# Substitutions in a minibinder against ribosomal protein L17

The starting design was a 93-residue minibinder whose second and third helices lay against the target, 50S ribosomal protein L17 from Pseudobdellovibrionaceae. All structures and changes in binding described here were computed, not measured.

Target sequence: MSSHKKLTKRFSRRNGPKKMLIKGLLVNLINNESIVTTKSKAFEIKRHFDKSITLAKKNDLNSLRILIARLSNKDAAIKLVKDIAPKFQTRNGGYTSVVKMPNRQGDNSPMALIKII

Starting design: DEYYEEEEEDEALTNELEALAARGNAGSITEILIAIVEASDDASPEMLEAIDRADELYAEAKDESDMSPGELFIELFREAYAEVKAEAEAEEQ

Predicted starting complex, target first:
């Protein structure tokens, strides 16, 4: 796609609003174990979720505190460490599936279902 | 009055950590970490410092110790908590 020109060095320092959106979606994935969102957000969430699981598998206080800060949600971090991460102790990567969904009506956005496996 | 509440909650947390460590199973360390995180908002500064010291020492020792992870953590915590309390009392004089 020609958005290559928009790959500017003027990459925004302020990632706060985007991080808050991703955190919210990530927390929803953890709480509900599946969500539907745009395709681009689903892949971004998958990347963050995979990192969060890898961190949760370390099972130490520092990692748990980083998870709480990253998610801005203590209960979600605890669910991740207590209930979700144990299922993946022998696996490295591939903790979610992303399946294409029908485009959203209105703006025709490509949508995806992301699920914890 | 904050110091009475903190002392009571620190004692409750200590008792919970001791009970979890006494189980001696592989999962006890996870439950200990969760208990710490759930109590952190109400824990005294001394308790939080002791926990941080214990965690640092635990990270260094866990691969070299033959103790269960929970027992190792609680032993390190006991030593750190005694040190932190003694330091706090010395500063008040």
């Amino acid at each position: 796609m020609s958005s290559h020109k928009k790959l500017t060095k003027r990459f925004s320092r302020r990632n706060g609003p985007k991080k808050m959106l991703i955190k919210g979606l990530l927390v929803n994935l953890i709480n509900n174990e599946s969500i539907v969102t745009t395709k681009s957000k689903a892949f971004e969430i998958k990347r963050h979720f995979d990192k969060s699981i890898t961190l949760a598998k370390k099972n130490d206080l520092n990692s748990l505190r980083i998870l709480i800060a990253r998610l801005s949600n203590k209960d979600a971090a605890i669910k991740l460490v207590k209930d979700i991460a144990p299922k993946f102790q022998t696996r490295n990567g591939g903790y979610t599936s992303v399946v294409k969904m029908p485009n959203r009506q209105g703006d025709n956005s490509p949508m995806a279902l992301i699920k914890i496996i | 009055d904050e110091y009475y509440e903190e002392e009571e909650e620190d004692e409750a947390l200590t008792n919970e950590l001791e009970a979890l460590a006494a189980r001696g199973n592989a999962g006890s360390i996870t439950e200990i970490l969760i208990a710490i995180v759930e109590a952190s908002d109400d824990a005294s500064p001394e308790m939080l410092e002791a926990i941080d010291r214990a965690d640092e020492l635990y990270a260094e020792a866990k691969d070299e110790s033959d103790m269960s992870p929970g027992e190792l953590f609680i032993e390190l915590f006991r030593e750190a908590y005694a040190e932190v309390k003694a330091e706090a009392e010395a500063e008040e004089q």

On the binder's second helix, Leu33 packed against target Asp60 and Leu61, Ile34 against Ile78 and Lys82, Ile36 against Leu61, and Glu38 against Ile78. Binder Val37 contacted target Leu64, Ile68 and Lys74, with a backbone hydrogen bond to that lysine. Binder Thr30 hydrogen-bonded to target Asn59, and binder Asp41 formed a salt bridge with target Lys74. From the third helix, Asp52 paired with target Arg65 and Asp55 rested on target Leu61.

Each mutant was built from and compared with the working design, the best obtained up to that point. Substituted positions always belong to the binder.

## 1. Isoleucine in place of Leu33

Introduced into the starting design, isoleucine in place of Leu33 was a large setback for predicted binding. The leucine had packed from the second helix against target Asp60 and Leu61, whereas the mutant could not be placed reliably. Isoleucine is the same size but branches nearer the backbone, so shape probably mattered here.

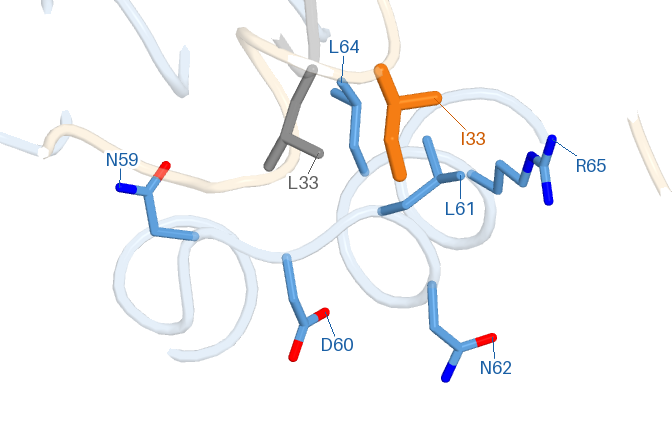
Isoleucine in place of Leu33, overlaid on the earlier pose near target Asp60 and Leu61, with the old side chain gray, the new one orange and target residues blue. Only one of the repeated predictions is pictured each time, with dashes for its possible hydrogen bonds; the text counts only contacts that most of the models share.

## 2. Proline in place of Glu38

When proline was introduced in place of Glu38, predicted binding was greatly weakened. The glutamate had lain against target Ile78, and no dependable complex emerged without it. Proline lacks the amide hydrogen needed within a helix and may have distorted the second helix.

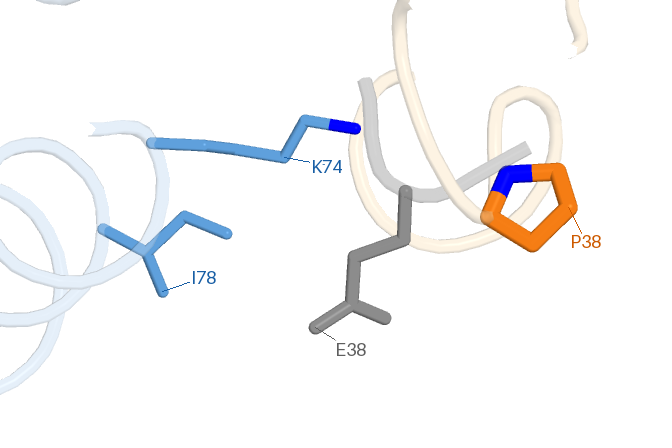
Proline in place of Glu38, overlaid on the earlier pose near target Lys74 and Ile78.

## 3. Valine in place of Leu33

The mutant with valine in place of Leu33 fell far below the working design in predicted binding, and its position on the target was uncertain. Valine shares isoleucine's early branch and is shorter, so it probably could not reproduce leucine's fit against target Asp60 and Leu61.

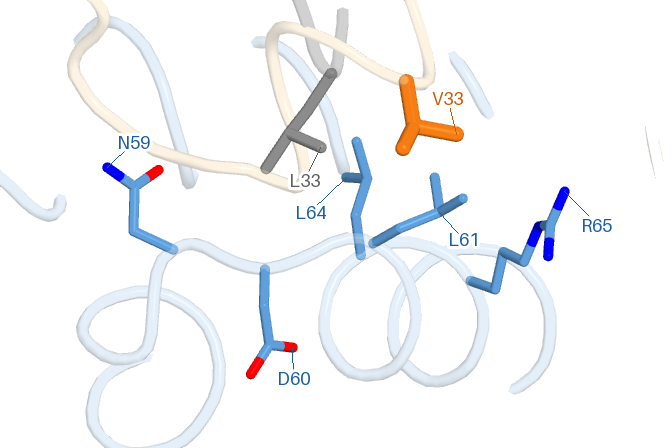
Valine in place of Leu33, overlaid on the earlier pose near target Asp60, Leu61 and Leu64.

## 4. Arginine in place of Ile34 and asparagine in place of Asp55

Relative to the working design, arginine in place of Ile34 with asparagine in place of Asp55 made a much poorer predicted binder. The original residues had contacted target Ile78 and Lys82, and Leu61, respectively; the mutant had no reliable placement. A positive charge near Lys82 may have been unfavorable, but the substitutions' effects could not be separated.

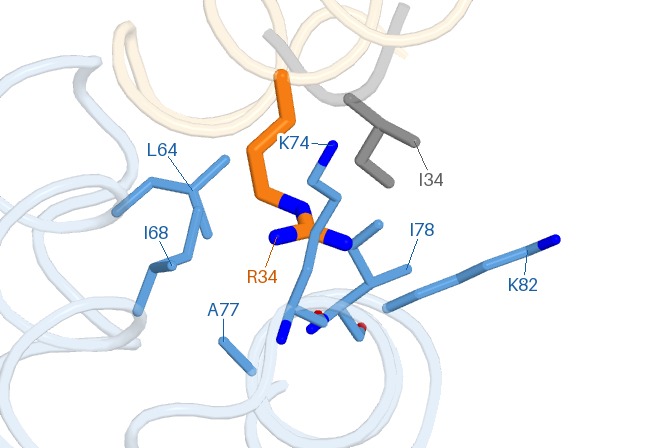
Arginine in place of Ile34, overlaid on the earlier pose near target Ile78 and Lys82.

## 5. Alanine in place of Ile34

Alanine in place of Ile34 was a major setback for computed binding and left the docking unresolved. Although alanine suits helices, its methyl group probably could not replace isoleucine's packing against target Ile78 and Lys82.

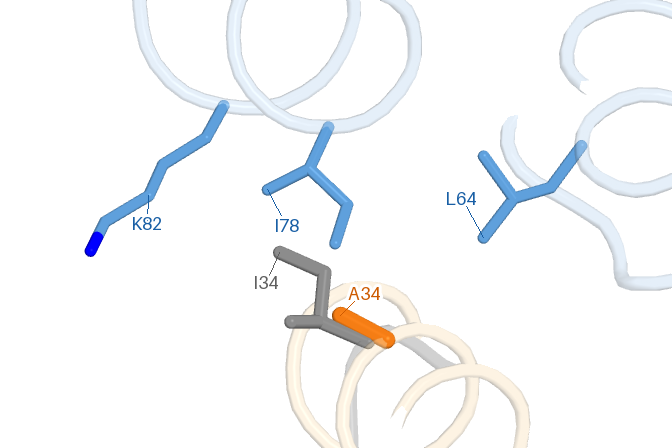
Alanine in place of Ile34, overlaid on the earlier pose near target Leu64, Ile78 and Lys82.

## 6. Arginine in place of Leu33

With arginine in place of Leu33, predicted binding was sharply weakened, and no trustworthy arrangement was found. Neighboring target Asp60 might have offered a charge partner, but this position, also facing target Leu61, seemed to need leucine's particular nonpolar shape.

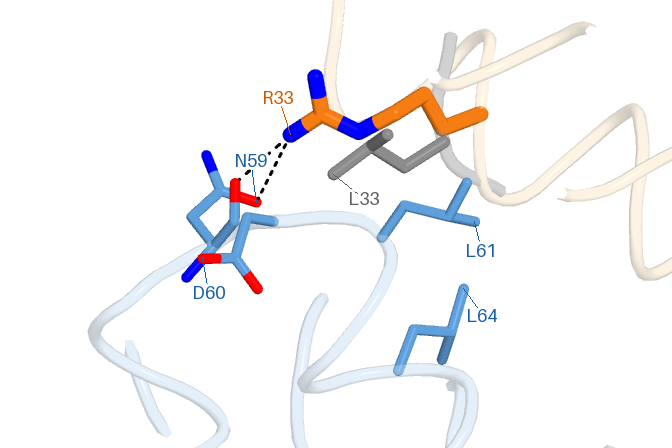
Arginine in place of Leu33, near target Asn59, Asp60, Leu61 and Leu64.

## 7. Glycine in place of Asp41

The mutant carrying glycine in place of Asp41 greatly underperformed the working design in predicted binding and could not be docked with confidence. Glycine removed the carboxylate that had paired with target Lys74, and its flexibility may also have loosened the second helix. Either effect could have been responsible.

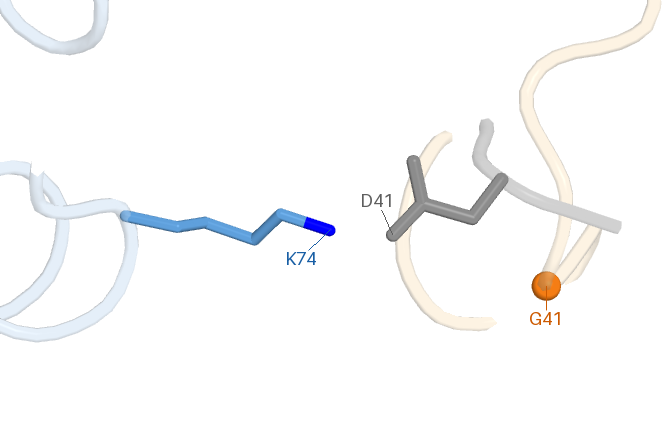
Glycine in place of Asp41, overlaid on the earlier pose near target Lys74.

## 8. Proline in place of Glu6

Proline in place of Glu6 gave a predicted binder about equivalent to the working design and was not retained. Neither residue made lasting contact with the target from this first-helix position, which probably explained why even proline was tolerated.

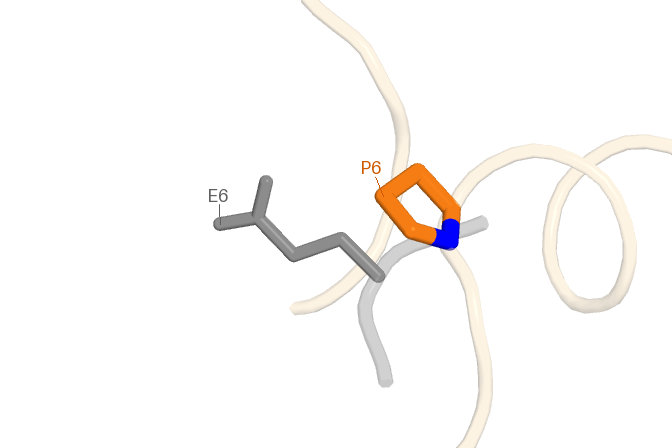
Proline in place of Glu6, with no target residue close enough to be drawn.

## 9. Glutamate in place of Ser40 and alanine in place of Glu92

Introduced together, glutamate in place of Ser40 and alanine in place of Glu92 were an improvement for predicted binding. The serine had made no steady contact, but the longer, acidic Glu40 reached from the second helix to form a salt bridge with target Arg65. Position 92, in the fourth helix, engaged the target in neither form. The new bridge was the likelier cause, although neither substitution was tested alone. This mutant became the working design.

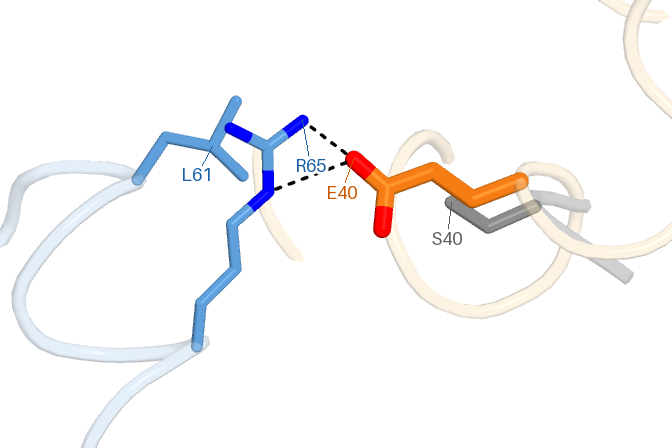
Glutamate in place of Ser40, near target Leu61 and Arg65.

## 10. Valine in place of Asp52

When valine was introduced in place of Asp52, computed binding was greatly weakened. The salt bridge from the third helix to target Arg65 disappeared, and valine made no stable contact of its own. Binder Val37 gained packing against target Lys74, but neither this nor Glu40 appeared to compensate.

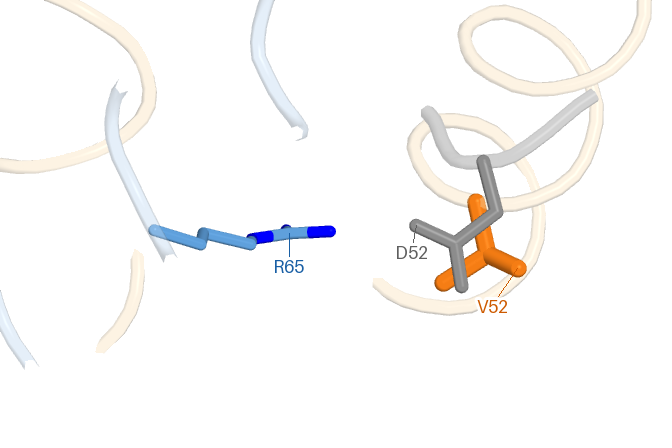
Valine in place of Asp52, near target Arg65.

## 11. Methionine in place of Ile36 and serine in place of Val37

The mutant combining methionine in place of Ile36 with serine in place of Val37 ranked far behind the working design in predicted binding, with no credible placement. Ile36 had packed on target Leu61, and Val37 on target Leu64, Ile68 and Ile78. Small, polar serine would suit that hydrophobic patch poorly, though the flexible methionine may also have contributed.

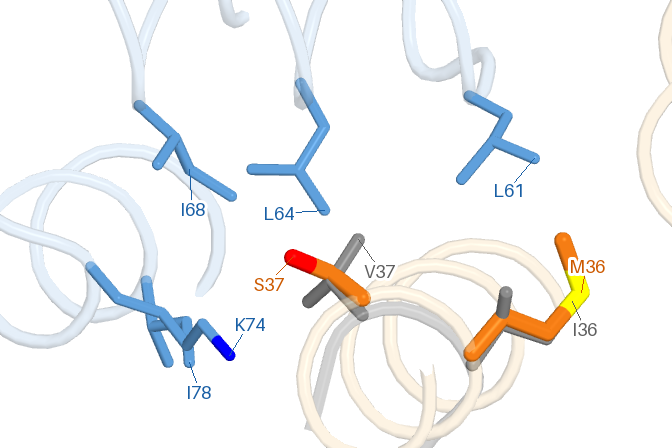
Methionine in place of Ile36 and serine in place of Val37, overlaid on the earlier pose near target Leu61, Leu64, Ile68 and Ile78.

## 12. Phenylalanine in place of Ile34

Relative to the working design, phenylalanine in place of Ile34 made a far poorer predicted binder whose orientation was undetermined. The ring may have been too bulky for the space isoleucine filled against target Ile78 and Lys82. Together with the alanine result, this suggested a need for a medium-sized aliphatic side chain.

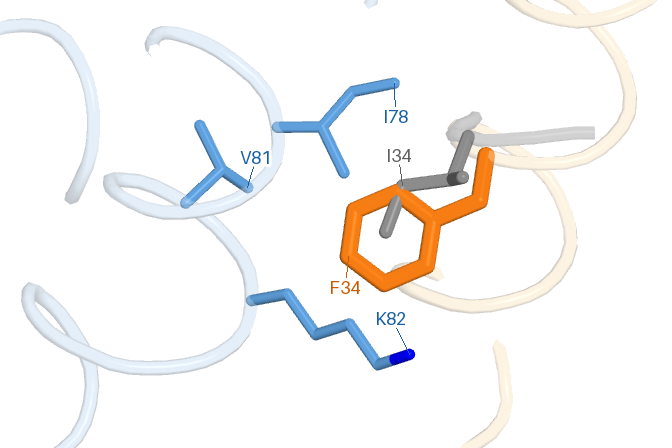
Phenylalanine in place of Ile34, overlaid on the earlier pose near target Ile78, Val81 and Lys82.

## 13. Tyrosine in place of Asp52

Tyrosine in place of Asp52 was a setback for predicted binding, though a smaller one than valine. It packed against target Arg65 where aspartate had formed a salt bridge. An aromatic ring can lie favorably along arginine, which may have partly offset the missing charge.

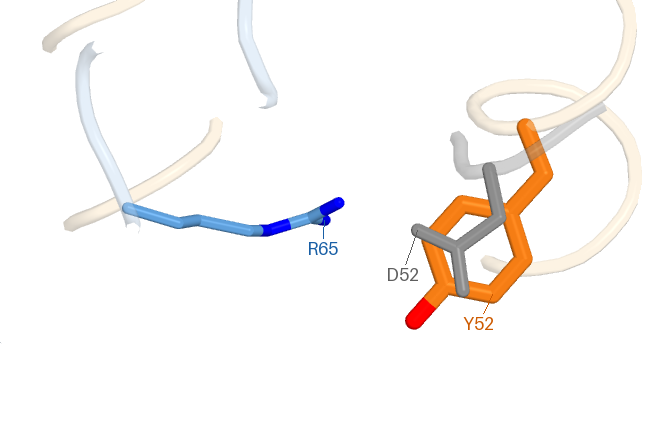
Tyrosine in place of Asp52, near target Arg65.

## 14. Arginine in place of Lys62

When arginine was introduced in place of Lys62, predicted binding improved. In the working design, this third-helix lysine had formed a salt bridge with target Asp60. Arginine kept it and added a hydrogen bond to the backbone of target Lys58, probably because its broad guanidinium group can serve neighboring acceptors at once. The substitution was carried forward.

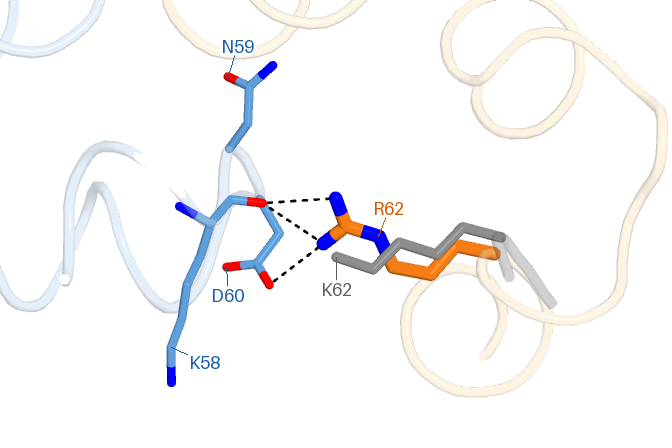
Arginine in place of Lys62, near target Lys58, Asn59 and Asp60.

## 15. Isoleucine in place of Val37 and of Tyr58

The mutant with isoleucine in place of both Val37 and Tyr58 greatly underperformed the working design in predicted binding. Ile37 still contacted target Leu64 and Ile68 and now packed on Leu61 and Lys74, but lost valine's contact with Ile78 and backbone hydrogen bond to Lys74. Tyr58, in the third helix, had grazed target Asn59 and Asp60; Ile58 made no persistent contact. The salt bridges from binder Asp41 to target Lys74 and binder Arg62 to target Asp60 also vanished. The interface may have shifted, but neither substitution could be singled out.

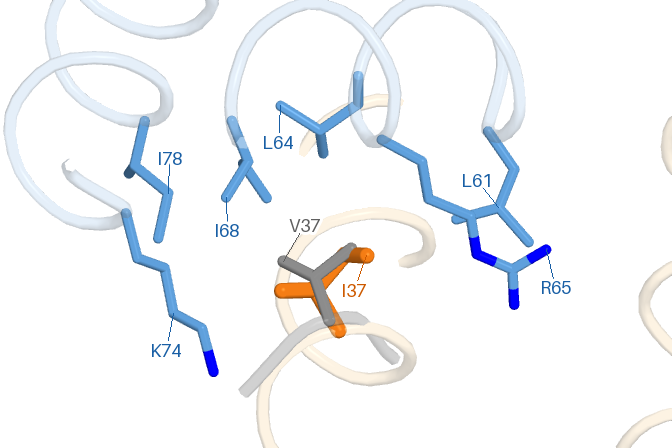
Isoleucine in place of Val37, near target Leu61, Leu64, Ile68, Lys74 and Ile78.

## 16. Arginine in place of Ala59

Relative to the working design, arginine in place of Ala59 made a better predicted binder and was adopted. Alanine had not engaged the target, whereas the long arginine packed from the third helix against target Asp60 and Asn62. Binder Arg62 also gained packing on Asp60. These additions apparently outweighed the loss of binder Asp41's bridge to target Lys74 and the approach of binder Asp55 to the like-charged Asp60.

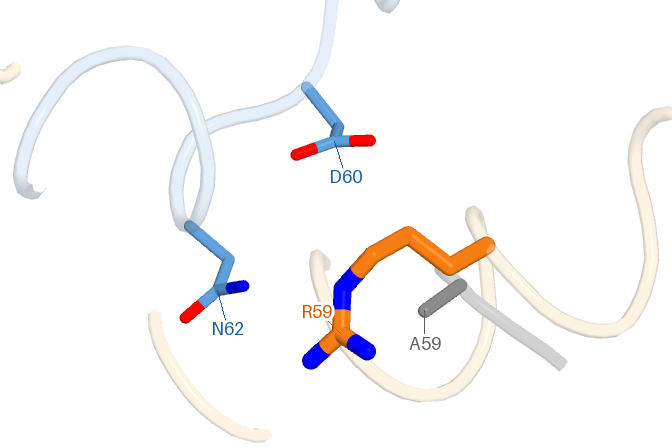
Arginine in place of Ala59, near target Asp60 and Asn62.

## 17. Threonine in place of Gly27

Threonine in place of Gly27 was a neutral change for predicted binding and was not kept. Although the position lay in the second helix, neither residue made sustained contact with the target.

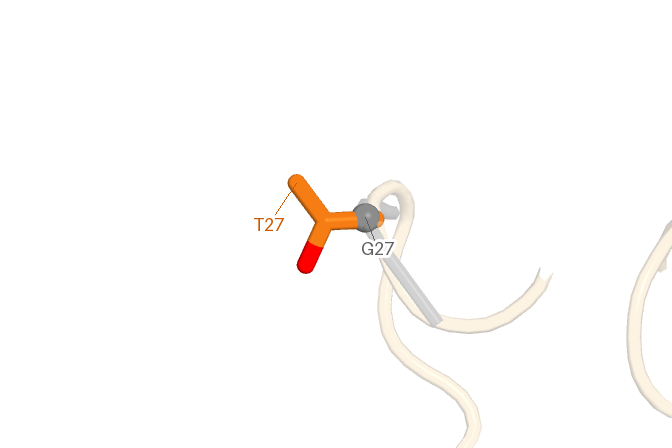
Threonine in place of Gly27, with no target residue close enough to be drawn.

## 18. Glutamine in place of Glu71 and methionine in place of Lys85

With glutamine in place of Glu71 and methionine in place of Lys85, predicted binding was essentially unchanged. Both fourth-helix positions lacked steady target contacts before and after, consistent with their charges mattering little. The working design was left as it stood.

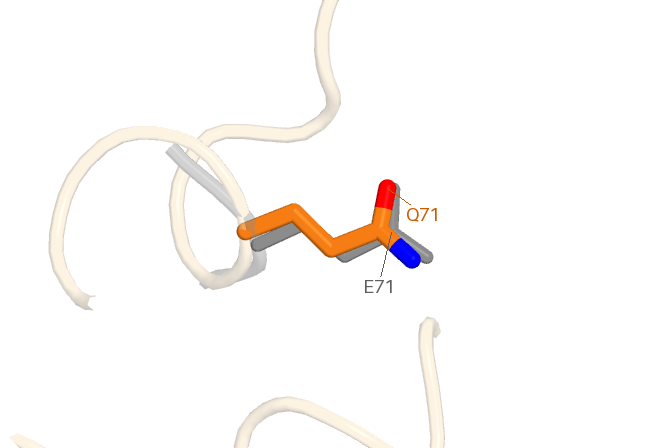
Glutamine in place of Glu71 and methionine in place of Lys85, with no target residue close enough to be drawn.

## The final design and what the target favored

The best design came from mutant 16 and carried Glu40, Arg59, Arg62 and Ala92. Its interface was modelled with confidence, and its predicted binding was far better than at the start.

Final design: DEYYEEEEEDEALTNELEALAARGNAGSITEILIAIVEAEDDASPEMLEAIDRADELYREARDESDMSPGELFIELFREAYAEVKAEAEAEAQ

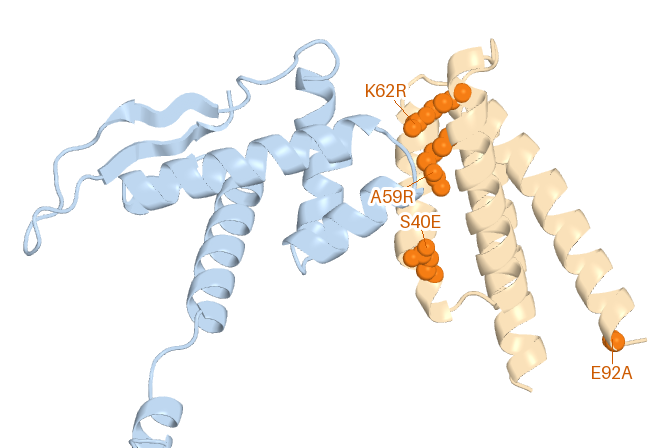
The whole final complex, with the target pale blue, the binder pale orange and side chains differing from the start as orange spheres.

The predictions favored a closely fitted aliphatic face on the binder's second helix: Leu33 and Ile36 against target Leu61, Ile34 against target Ile78, Val81 and Lys82, and Val37 against target Leu64 and Ile68. Every replacement at 33 or 34 fared badly, while 36 and 37 were altered only in paired substitutions.

Around that face, they favored acidic side chains at binder positions 40 and 52 for target Arg65, and arginines at 59 and 62 for the target's Asp60 loop. Binder Thr30, Asp55 and Tyr58 also contacted this region, although none was tested alone.

The predictions argued against resizing or reshaping the core residues, removing the charge at 52, and placing proline at 38 or glycine at 41. Because the final design lacked the Asp41 salt bridge, that last result may have owed much to helix stability. Changes confined to positions without target contact, at 6, 27, 71 and 85, made little computed difference.